Client: The target is the chemotaxis protein CheW from a Bacillota bacterium: MLKQFVVFQLEDELYGIDIHQVMRIEKMLPLTRVPNAPSFVIGVCNLRGSVVPVIDLKKRLALPSRQDENAKIIIVNAGKQVVGMTIDATVDVSSIESDEIEPSPALVTGIDAQFIQGVAKISNRLLIILDMERVLTVDQFNVLENMD

The starting nanobody, numbered sequentially along its chain, is: QVQLVESGGGSVQAGGSLRLSCAASGNPDDLQVMGWFRQGPGKEREGVASILLYVDHTYYTDSVKGRFTISQDNAKNTIYLQMNSLKPEDTAMYFCAGGGEYSTDPLNPGFMDYWGRGTQVTVSS

Co-folded model of the target and the binder:
Amino acid sequence: MLKQFVVFQLEDELYGIDIHQVMRIEKMLPLTRVPNAPSFVIGVCNLRGSVVPVIDLKKRLALPSRQDENAKIIIVNAGKQVVGMTIDATVDVSSIESDEIEPSPALVTGIDAQFIQGVAKISNRLLIILDMERVLTVDQFNVLENMD
Amino acid sequence: QVQLVESGGGSVQAGGSLRLSCAASGNPDDLQVMGWFRQGPGKEREGVASILLYVDHTYYTDSVKGRFTISQDNAKNTIYLQMNSLKPEDTAMYFCAGGGEYSTDPLNPGFMDYWGRGTQVTVSS
């Protein structure tokens, strides 16, 4: 089965999200801070009349995080949540056969395997495919779900 | 509100080339995808080429691969369709379209939110 992924960059590595989960890609939007939110929550934005929480994806994945004013926000819908995530750059859309997606060895990626759906090879580089439901589904998001 | 205005249509002999342009105005930042669609006499509207604007990824229907090229100029909020090696069967009204959300089938006209008025392309044998 051929699957399509939006490929983006965090630091020097390539990450992918199933294109069915991507709603929009935005330039950096004005964000309103949320008191007592988890540290990876940057704030909320008004996206076309809806309040959408925005997370620092590098912090969510325990990667070094640097604020970059040229960053973009990917708006995703994974299950019951619509969330924005900051990324360093968009790269491409890649089509990959589902049987070419392999389980991730945790030592290779440097991020917690619970967040990884699998890995694939594109253009001689490793693509880390994120499990967006695991990345977005935490008890800490219950407060943000009730804000819409 | 997004407005789409096509230009560049016309008549050409088979084997010739044309370049279509589509300028987006009003609220062009709402657009995530743009594309070209065509409708020939007695046929349904079909996708020709589309581009995911923020990723710069392109899609083409099989009958135009290698002959047509879609591209964009972000500074002008404009997309182009370079049509080379034109055939009489390419004769159609060509429409620019745009969508506000990503689509897994950006050549399907049902996923587009905004439409231009169209520009006629006629290829004579």

Consultant: All the structures and binding changes here are a computational model's predictions, not experimental observations.

Client: What does D30L/Y59M do to the nanobody?

Consultant: It is predicted to weaken binding. In CDR1, Leu30 keeps the backbone hydrogen bond that Asp30 makes to the target's Arg24. In CDR2, Tyr59 grazes the target's Gln4 and Val93, whereas Met59 has no lasting contact. The binder's Tyr102 also loses its packing against target Ile19. Either mutation could be responsible, and the starting design remains the baseline.

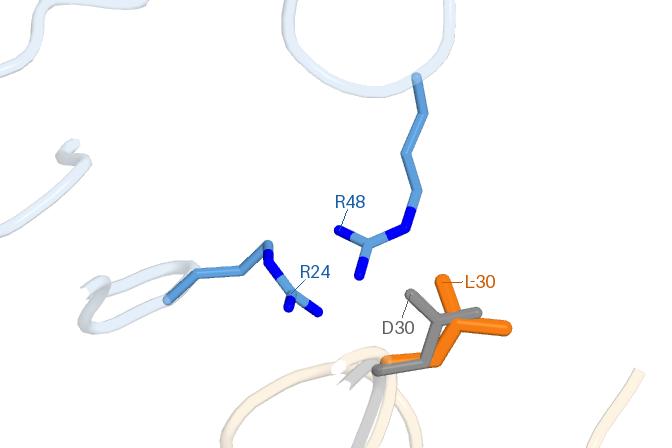
D30L beside target Arg24 and Arg48, with the old side chain in gray, the new one in orange and target residues in blue. The close-ups each come from a single predicted structure, whose polar contacts are dashed; some don't hold up in repeat predictions, and the text doesn't count them.

Client: How does Y54I/T104N fare?

Consultant: Predicted binding is improved. In CDR2, Ile54 gives up Tyr54's backbone hydrogen bond to target Thr90, but still rests against Ile25 and now reaches Lys72. In CDR3, Asn104 lies against target His20 as Thr104 does, and adds a hydrogen bond to it and a backbone hydrogen bond to Gln4. The binder's Tyr102 also gains packing with target Met23. Asparagine's amide plausibly suits these polar neighbors, though the credit cannot be divided. Both mutations enter the baseline.

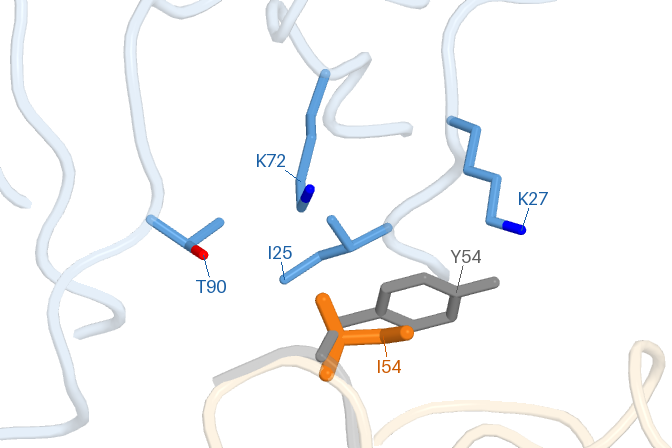
Y54I with target Ile25, Lys27, Lys72 and Thr90.

Client: What about I54E/V55A in CDR2?

Consultant: The calculation strongly disfavors it and yields no reliable binding arrangement. In the baseline, Ile54 sits against target Ile25 and Lys72, and Val55 against Thr90 and Asp92. Putting a charge beside Ile25 while trimming the neighboring valine may remove too much nonpolar contact. We keep the baseline.

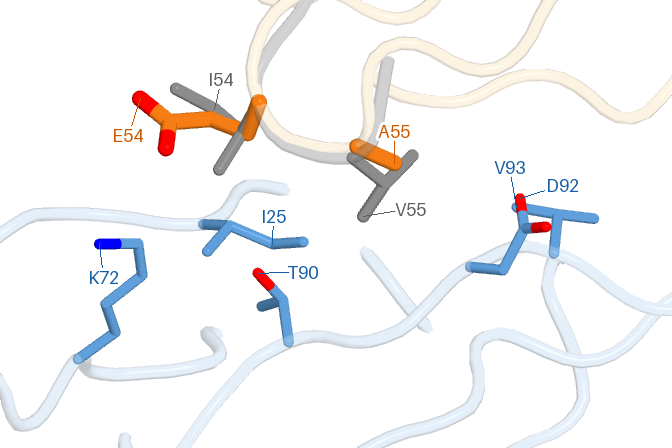
I54E/V55A laid onto the baseline pose, with target Ile25, Lys72, Thr90, Asp92 and Val93.

Client: And Y102N/S103G in CDR3?

Consultant: Predicted binding is greatly reduced. Tyr102 covers a hydrophobic patch formed by the target's Val6, Ile19, Val22, Met23 and Ile25, and its backbone hydrogen-bonds to that of Met23. Asn102 retains only the backbone bond. Gly103 loses serine's faint touch on Ile19, and the binder's Asn104 loses its bond to target Gln4. A small polar amide is probably a poor cover for this patch, and glycine may loosen the loop. Neither is kept.

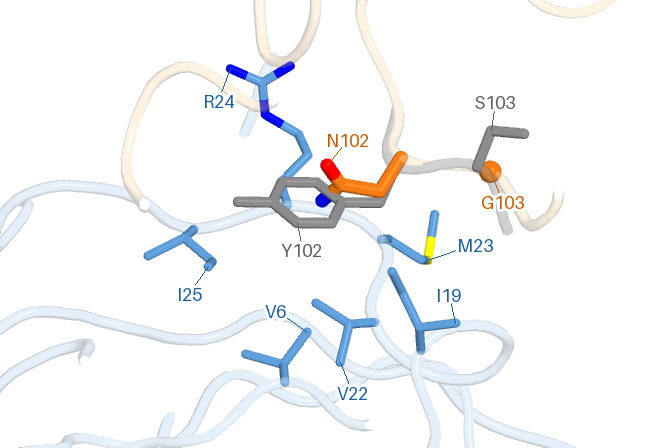
Y102N/S103G with target Val6, Ile19, Val22, Met23, Arg24 and Ile25.

Client: What happens with H57K/Y102R?

Consultant: It is predicted to weaken binding severely, and the complex cannot be modelled with confidence. The baseline's His57, in CDR2, hydrogen-bonds to target Asp92 and to the backbone of Val93, and also leans on Val93. Lysine might pair with Asp92, but lacks the ring's shape, while Arg102 would bring a charge to the hydrophobic patch. Either could be costly, so the baseline stands.

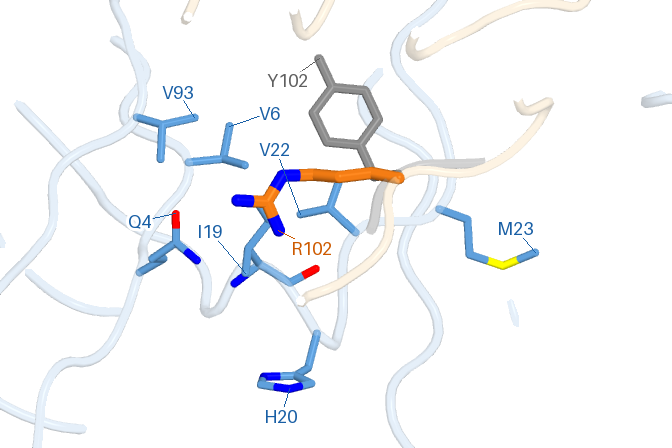
Y102R laid onto the baseline pose, with target Gln4, Val6, Ile19, His20, Val22, Met23 and Val93.

Client: How does the calculation treat H57I/G100Q?

Consultant: It strongly disfavors the pair, again without a dependable pose. Isoleucine's side chain cannot make the hydrogen bonds available to His57. Gly100, in CDR3, bonds to target Arg24 through its backbone, and glutamine adds bulk there. With no new contacts to inspect, the cause stays uncertain, and both mutations are dropped.

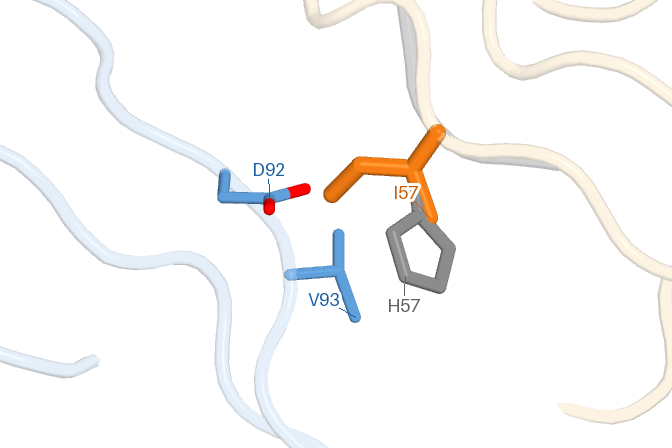
H57I laid onto the baseline pose, with target Asp92 and Val93.

Client: What does L52W do on its own?

Consultant: Predicted binding is reduced. Leu52, in CDR2, only brushes the target's Ile19 and Val93, while Trp52 presses against Val6, Val22, Ile25 and Val93. The binder's Ile54 also picks up target Glu26. However, Tyr102 loses contact with target Val6 and Val22, and Tyr59 loses the hydrogen bond it makes to Gln4 in this baseline. The large ring appears to compete with Tyr102 for the same surface, so Leu52 stays.

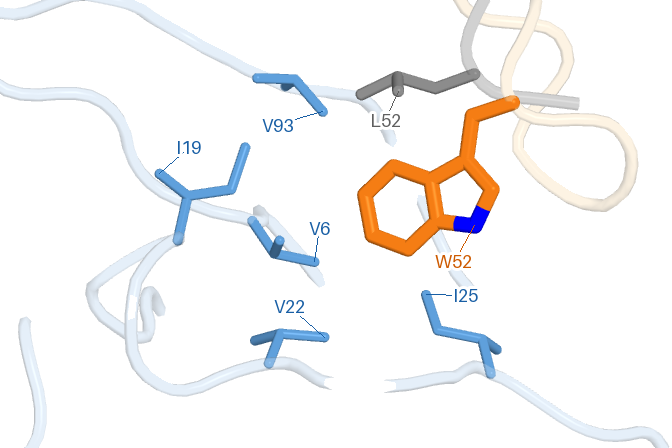
L52W with target Val6, Ile19, Val22, Ile25 and Val93.

Client: And Y59I?

Consultant: That step is predicted to weaken binding. Tyr59 hydrogen-bonds to target Gln4, but the shorter, nonpolar Ile59 finds no stable partner. The binder's Asn104 loses its backbone bond to Gln4 too. This suggests that tyrosine's reach and hydroxyl help organize this part of the interface, consistent with the earlier methionine variant. We retain Tyr59.

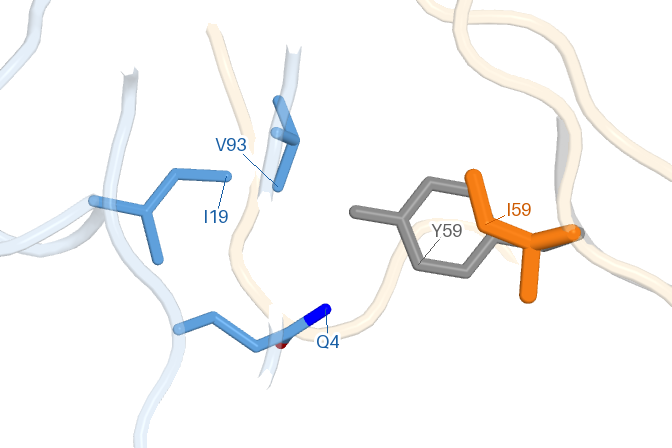
Y59I with target Gln4, Ile19 and Val93.

Client: What comes of S103R/N104L?

Consultant: Predicted binding is sharply reduced. Leu104 still lies against target His20, but lacks Asn104's hydrogen bonds to His20 and Gln4. Arg103 makes no persistent contact, where serine skims Ile19, and the binder's Tyr102 comes away from target Met23. The missing hydrogen bonds are a likely cause, although arginine may contribute. The baseline is unchanged.

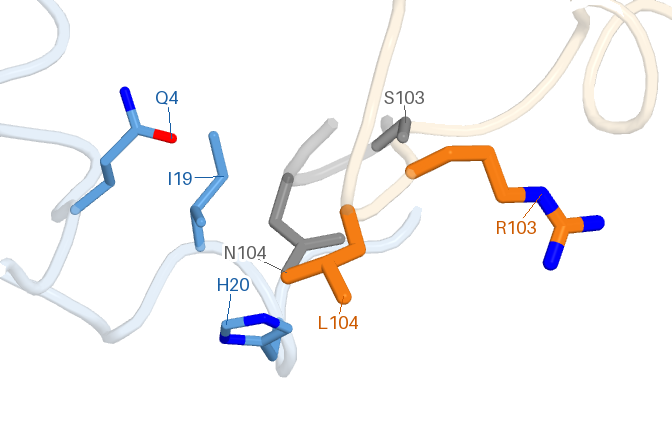
S103R/N104L with target Gln4, Ile19 and His20.

Client: How about Y102K/S103A?

Consultant: The calculation disfavors it heavily and cannot place the nanobody confidently. Ser103 has little contact to lose, so suspicion falls mainly on lysine, which would replace the ring covering target Val6, Ile19, Val22, Met23 and Ile25 with a charged chain. That is only an inference, since the mutations come together. Neither carries forward.

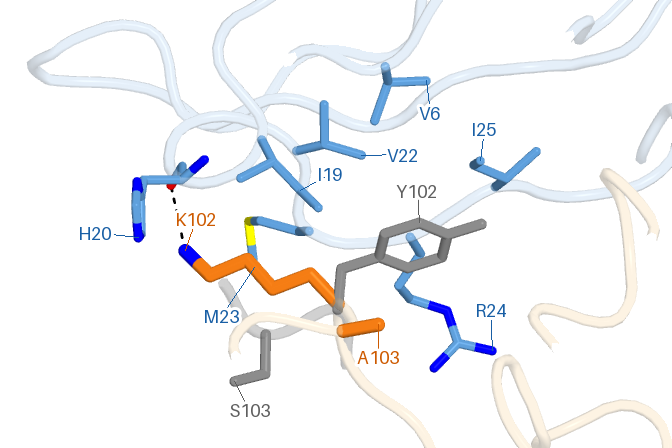
Y102K/S103A with target Val6, Ile19, His20, Val22, Met23, Arg24 and Ile25.

Client: What is the prediction for Q32T/G100K?

Consultant: Predicted binding is greatly reduced, with no trustworthy pose. Gln32, in CDR1, lies along target Arg24 and hydrogen-bonds to the backbone of Ile25, and threonine may be too short to do the same. Lys100 would also put a positive charge near Arg24, its backbone partner in the baseline, inviting repulsion. We leave both out.

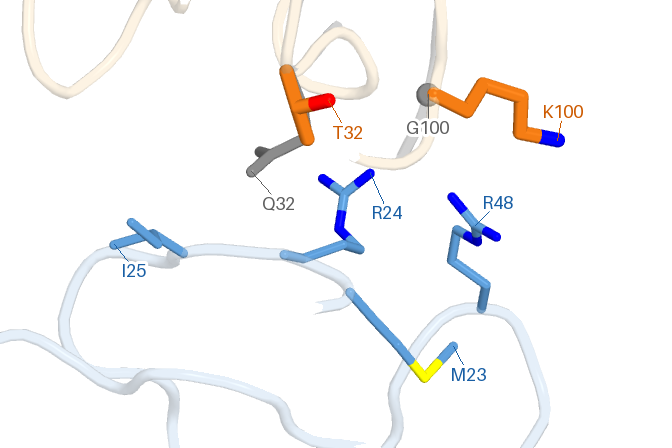
Q32T/G100K laid onto the baseline pose, with target Met23, Arg24, Ile25 and Arg48.

Client: And I54D/Y102R?

Consultant: This is predicted to weaken binding greatly, and no convincing pose emerges. The baseline's Ile54 and Tyr102 both rest on target Ile25, and this step makes both charged. Charged groups are costly to remove from water without a good partner, which may explain the result, though neither mutation is isolated. The baseline holds.

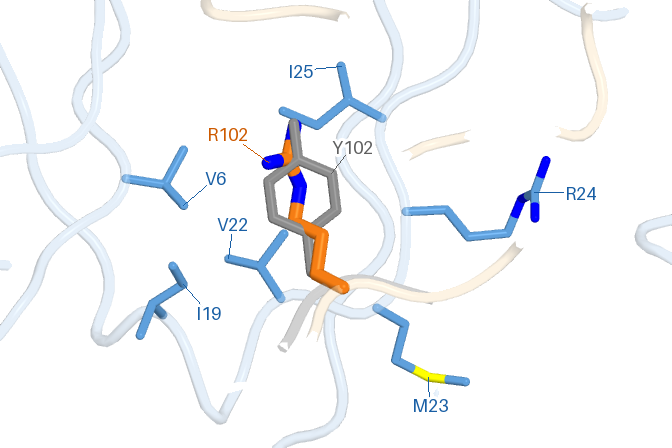
Y102R with target Val6, Ile19, Val22, Met23, Arg24 and Ile25.

Client: What does Y102V do?

Consultant: It is predicted to strengthen binding. Val102 preserves the backbone pairing with target Met23 and the packing against Ile19, Val22 and Met23. It gives up Val6 and Ile25 and gains Arg24. The aromatic ring is therefore dispensable in the model. A compact, nonpolar, beta-branched residue may fit more easily and support the strand-like backbone pairing, though the contacts alone do not establish why it does better. Val102 joins the baseline.

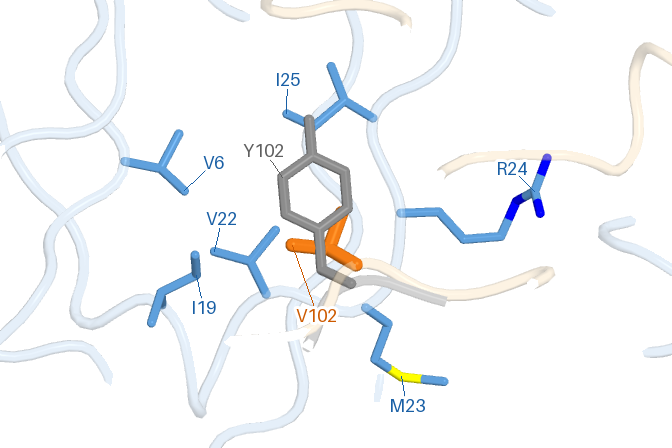
Y102V with target Val6, Ile19, Val22, Met23, Arg24 and Ile25.

Client: What about G100E?

Consultant: Predicted binding is essentially unchanged. In this baseline, Gly100 makes backbone hydrogen bonds to target Arg24 and Arg48. Glu100 keeps the first and instead meets Arg48 through packing and a salt bridge. Elsewhere, the binder's Val55 gains contact with target Val91, but His57 loses its hydrogen bond to Asp92. These gains and losses may cancel. The position evidently has room for a side chain, but Gly100 stays.

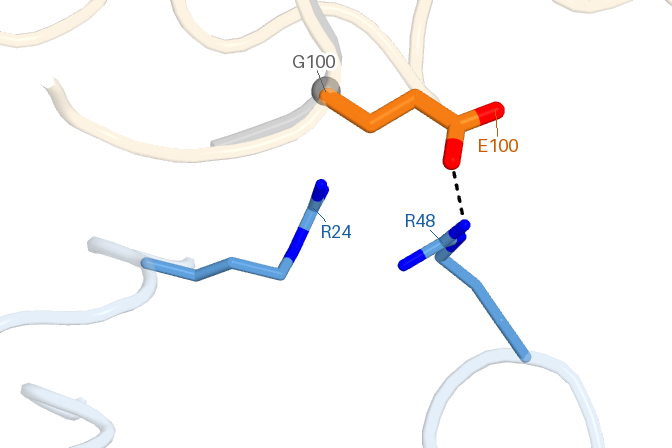
G100E with target Arg24 and Arg48.

Client: How does V55Y/N104L turn out?

Consultant: It is strongly disfavored by the calculation. Val55 rests on target Asp92, whereas Tyr55 spreads over Val6, Ile25 and Thr90 through Val93, and hydrogen-bonds to the backbone of Val7. Yet Leu104 again lacks asparagine's hydrogen bonds and merely packs against His20. The binder's Tyr59 also loses target Gln4, and Val102 loses Arg24. The added surface seems not to repay those losses, although Tyr55 cannot be judged separately. We keep the baseline.

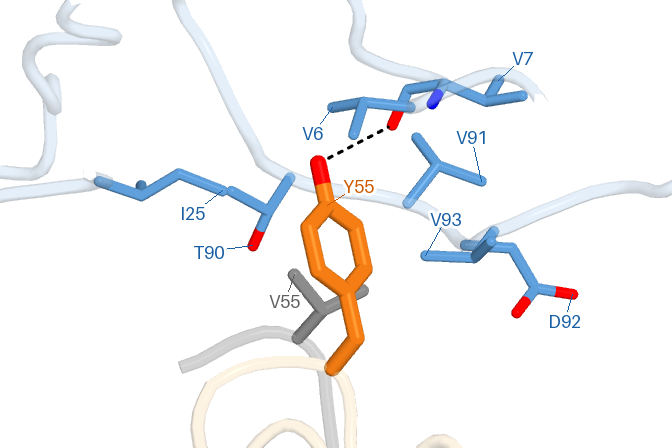
V55Y with target Val6, Val7, Ile25, Thr90, Val91, Asp92 and Val93.

Client: And I54A/S103T?

Consultant: Predicted binding is improved. Ala54 gives up Ile54's contact with target Lys72, stays against Ile25 and regains the backbone hydrogen bond to Thr90 seen with the original tyrosine. Thr103, like serine, only grazes target Ile19. The binder's Asn104 now packs against Ile19, while Val102 loses Arg24. Alanine may let CDR2 settle closer and threonine may steady CDR3, but their effects are not separated. Both enter the baseline.

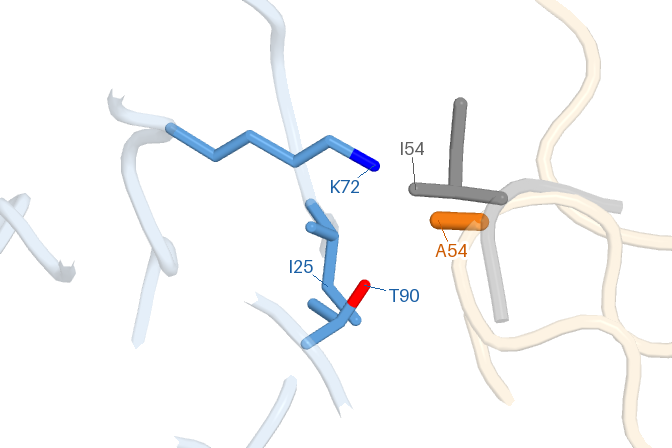
I54A with target Ile25, Lys72 and Thr90.

Client: Which design is best overall?

Consultant: The one carrying Y54A/Y102V/S103T/T104N relative to the start. Its predicted binding is greatly improved, and its interface is modelled with confidence. The sequence is: QVQLVESGGGSVQAGGSLRLSCAASGNPDDLQVMGWFRQGPGKEREGVASILLAVDHTYYTDSVKGRFTISQDNAKNTIYLQMNSLKPEDTAMYFCAGGGEVTNDPLNPGFMDYWGRGTQVTVSS

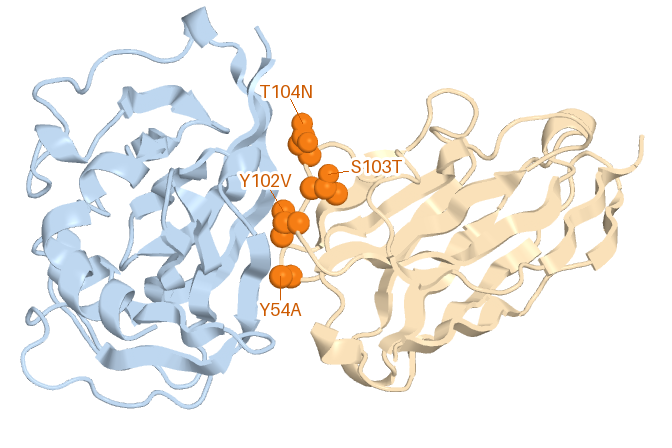
The whole final complex, with the target in pale blue, the binder in pale orange and side chains that differ from the start as orange spheres.

Client: So what does this target want from a binder?

Consultant: The predictions favor backbone hydrogen bonds along the target's Met23 to Ile25 strand, supported by compact nonpolar packing. Binder position 102 pairs with Met23 and covers Ile19 and Val22, with valine preferred to tyrosine. Asp29, Asp30 and Gly100 hold target Arg24 through backbone bonds, while Gln32 reaches the backbone of Ile25.

In CDR2, the favored design has a small nonpolar residue at 54 against target Ile25, Val55 against Thr90 and Asp92, and His57 bonding to Asp92 and packing on Val93. Around target Gln4 and His20, the predictions favor side chains capable of hydrogen bonding, namely Tyr59 and Asn104.

They argue against tryptophan at binder position 52 and isoleucine at 59. From paired mutations, and so less certainly, they also warn against acidic residues at 54, charged or small polar residues at 102, leucine at 104 and replacing His57. Extra contact area or a new salt bridge brings no predicted gain in these steps when existing hydrogen bonds are lost along the way.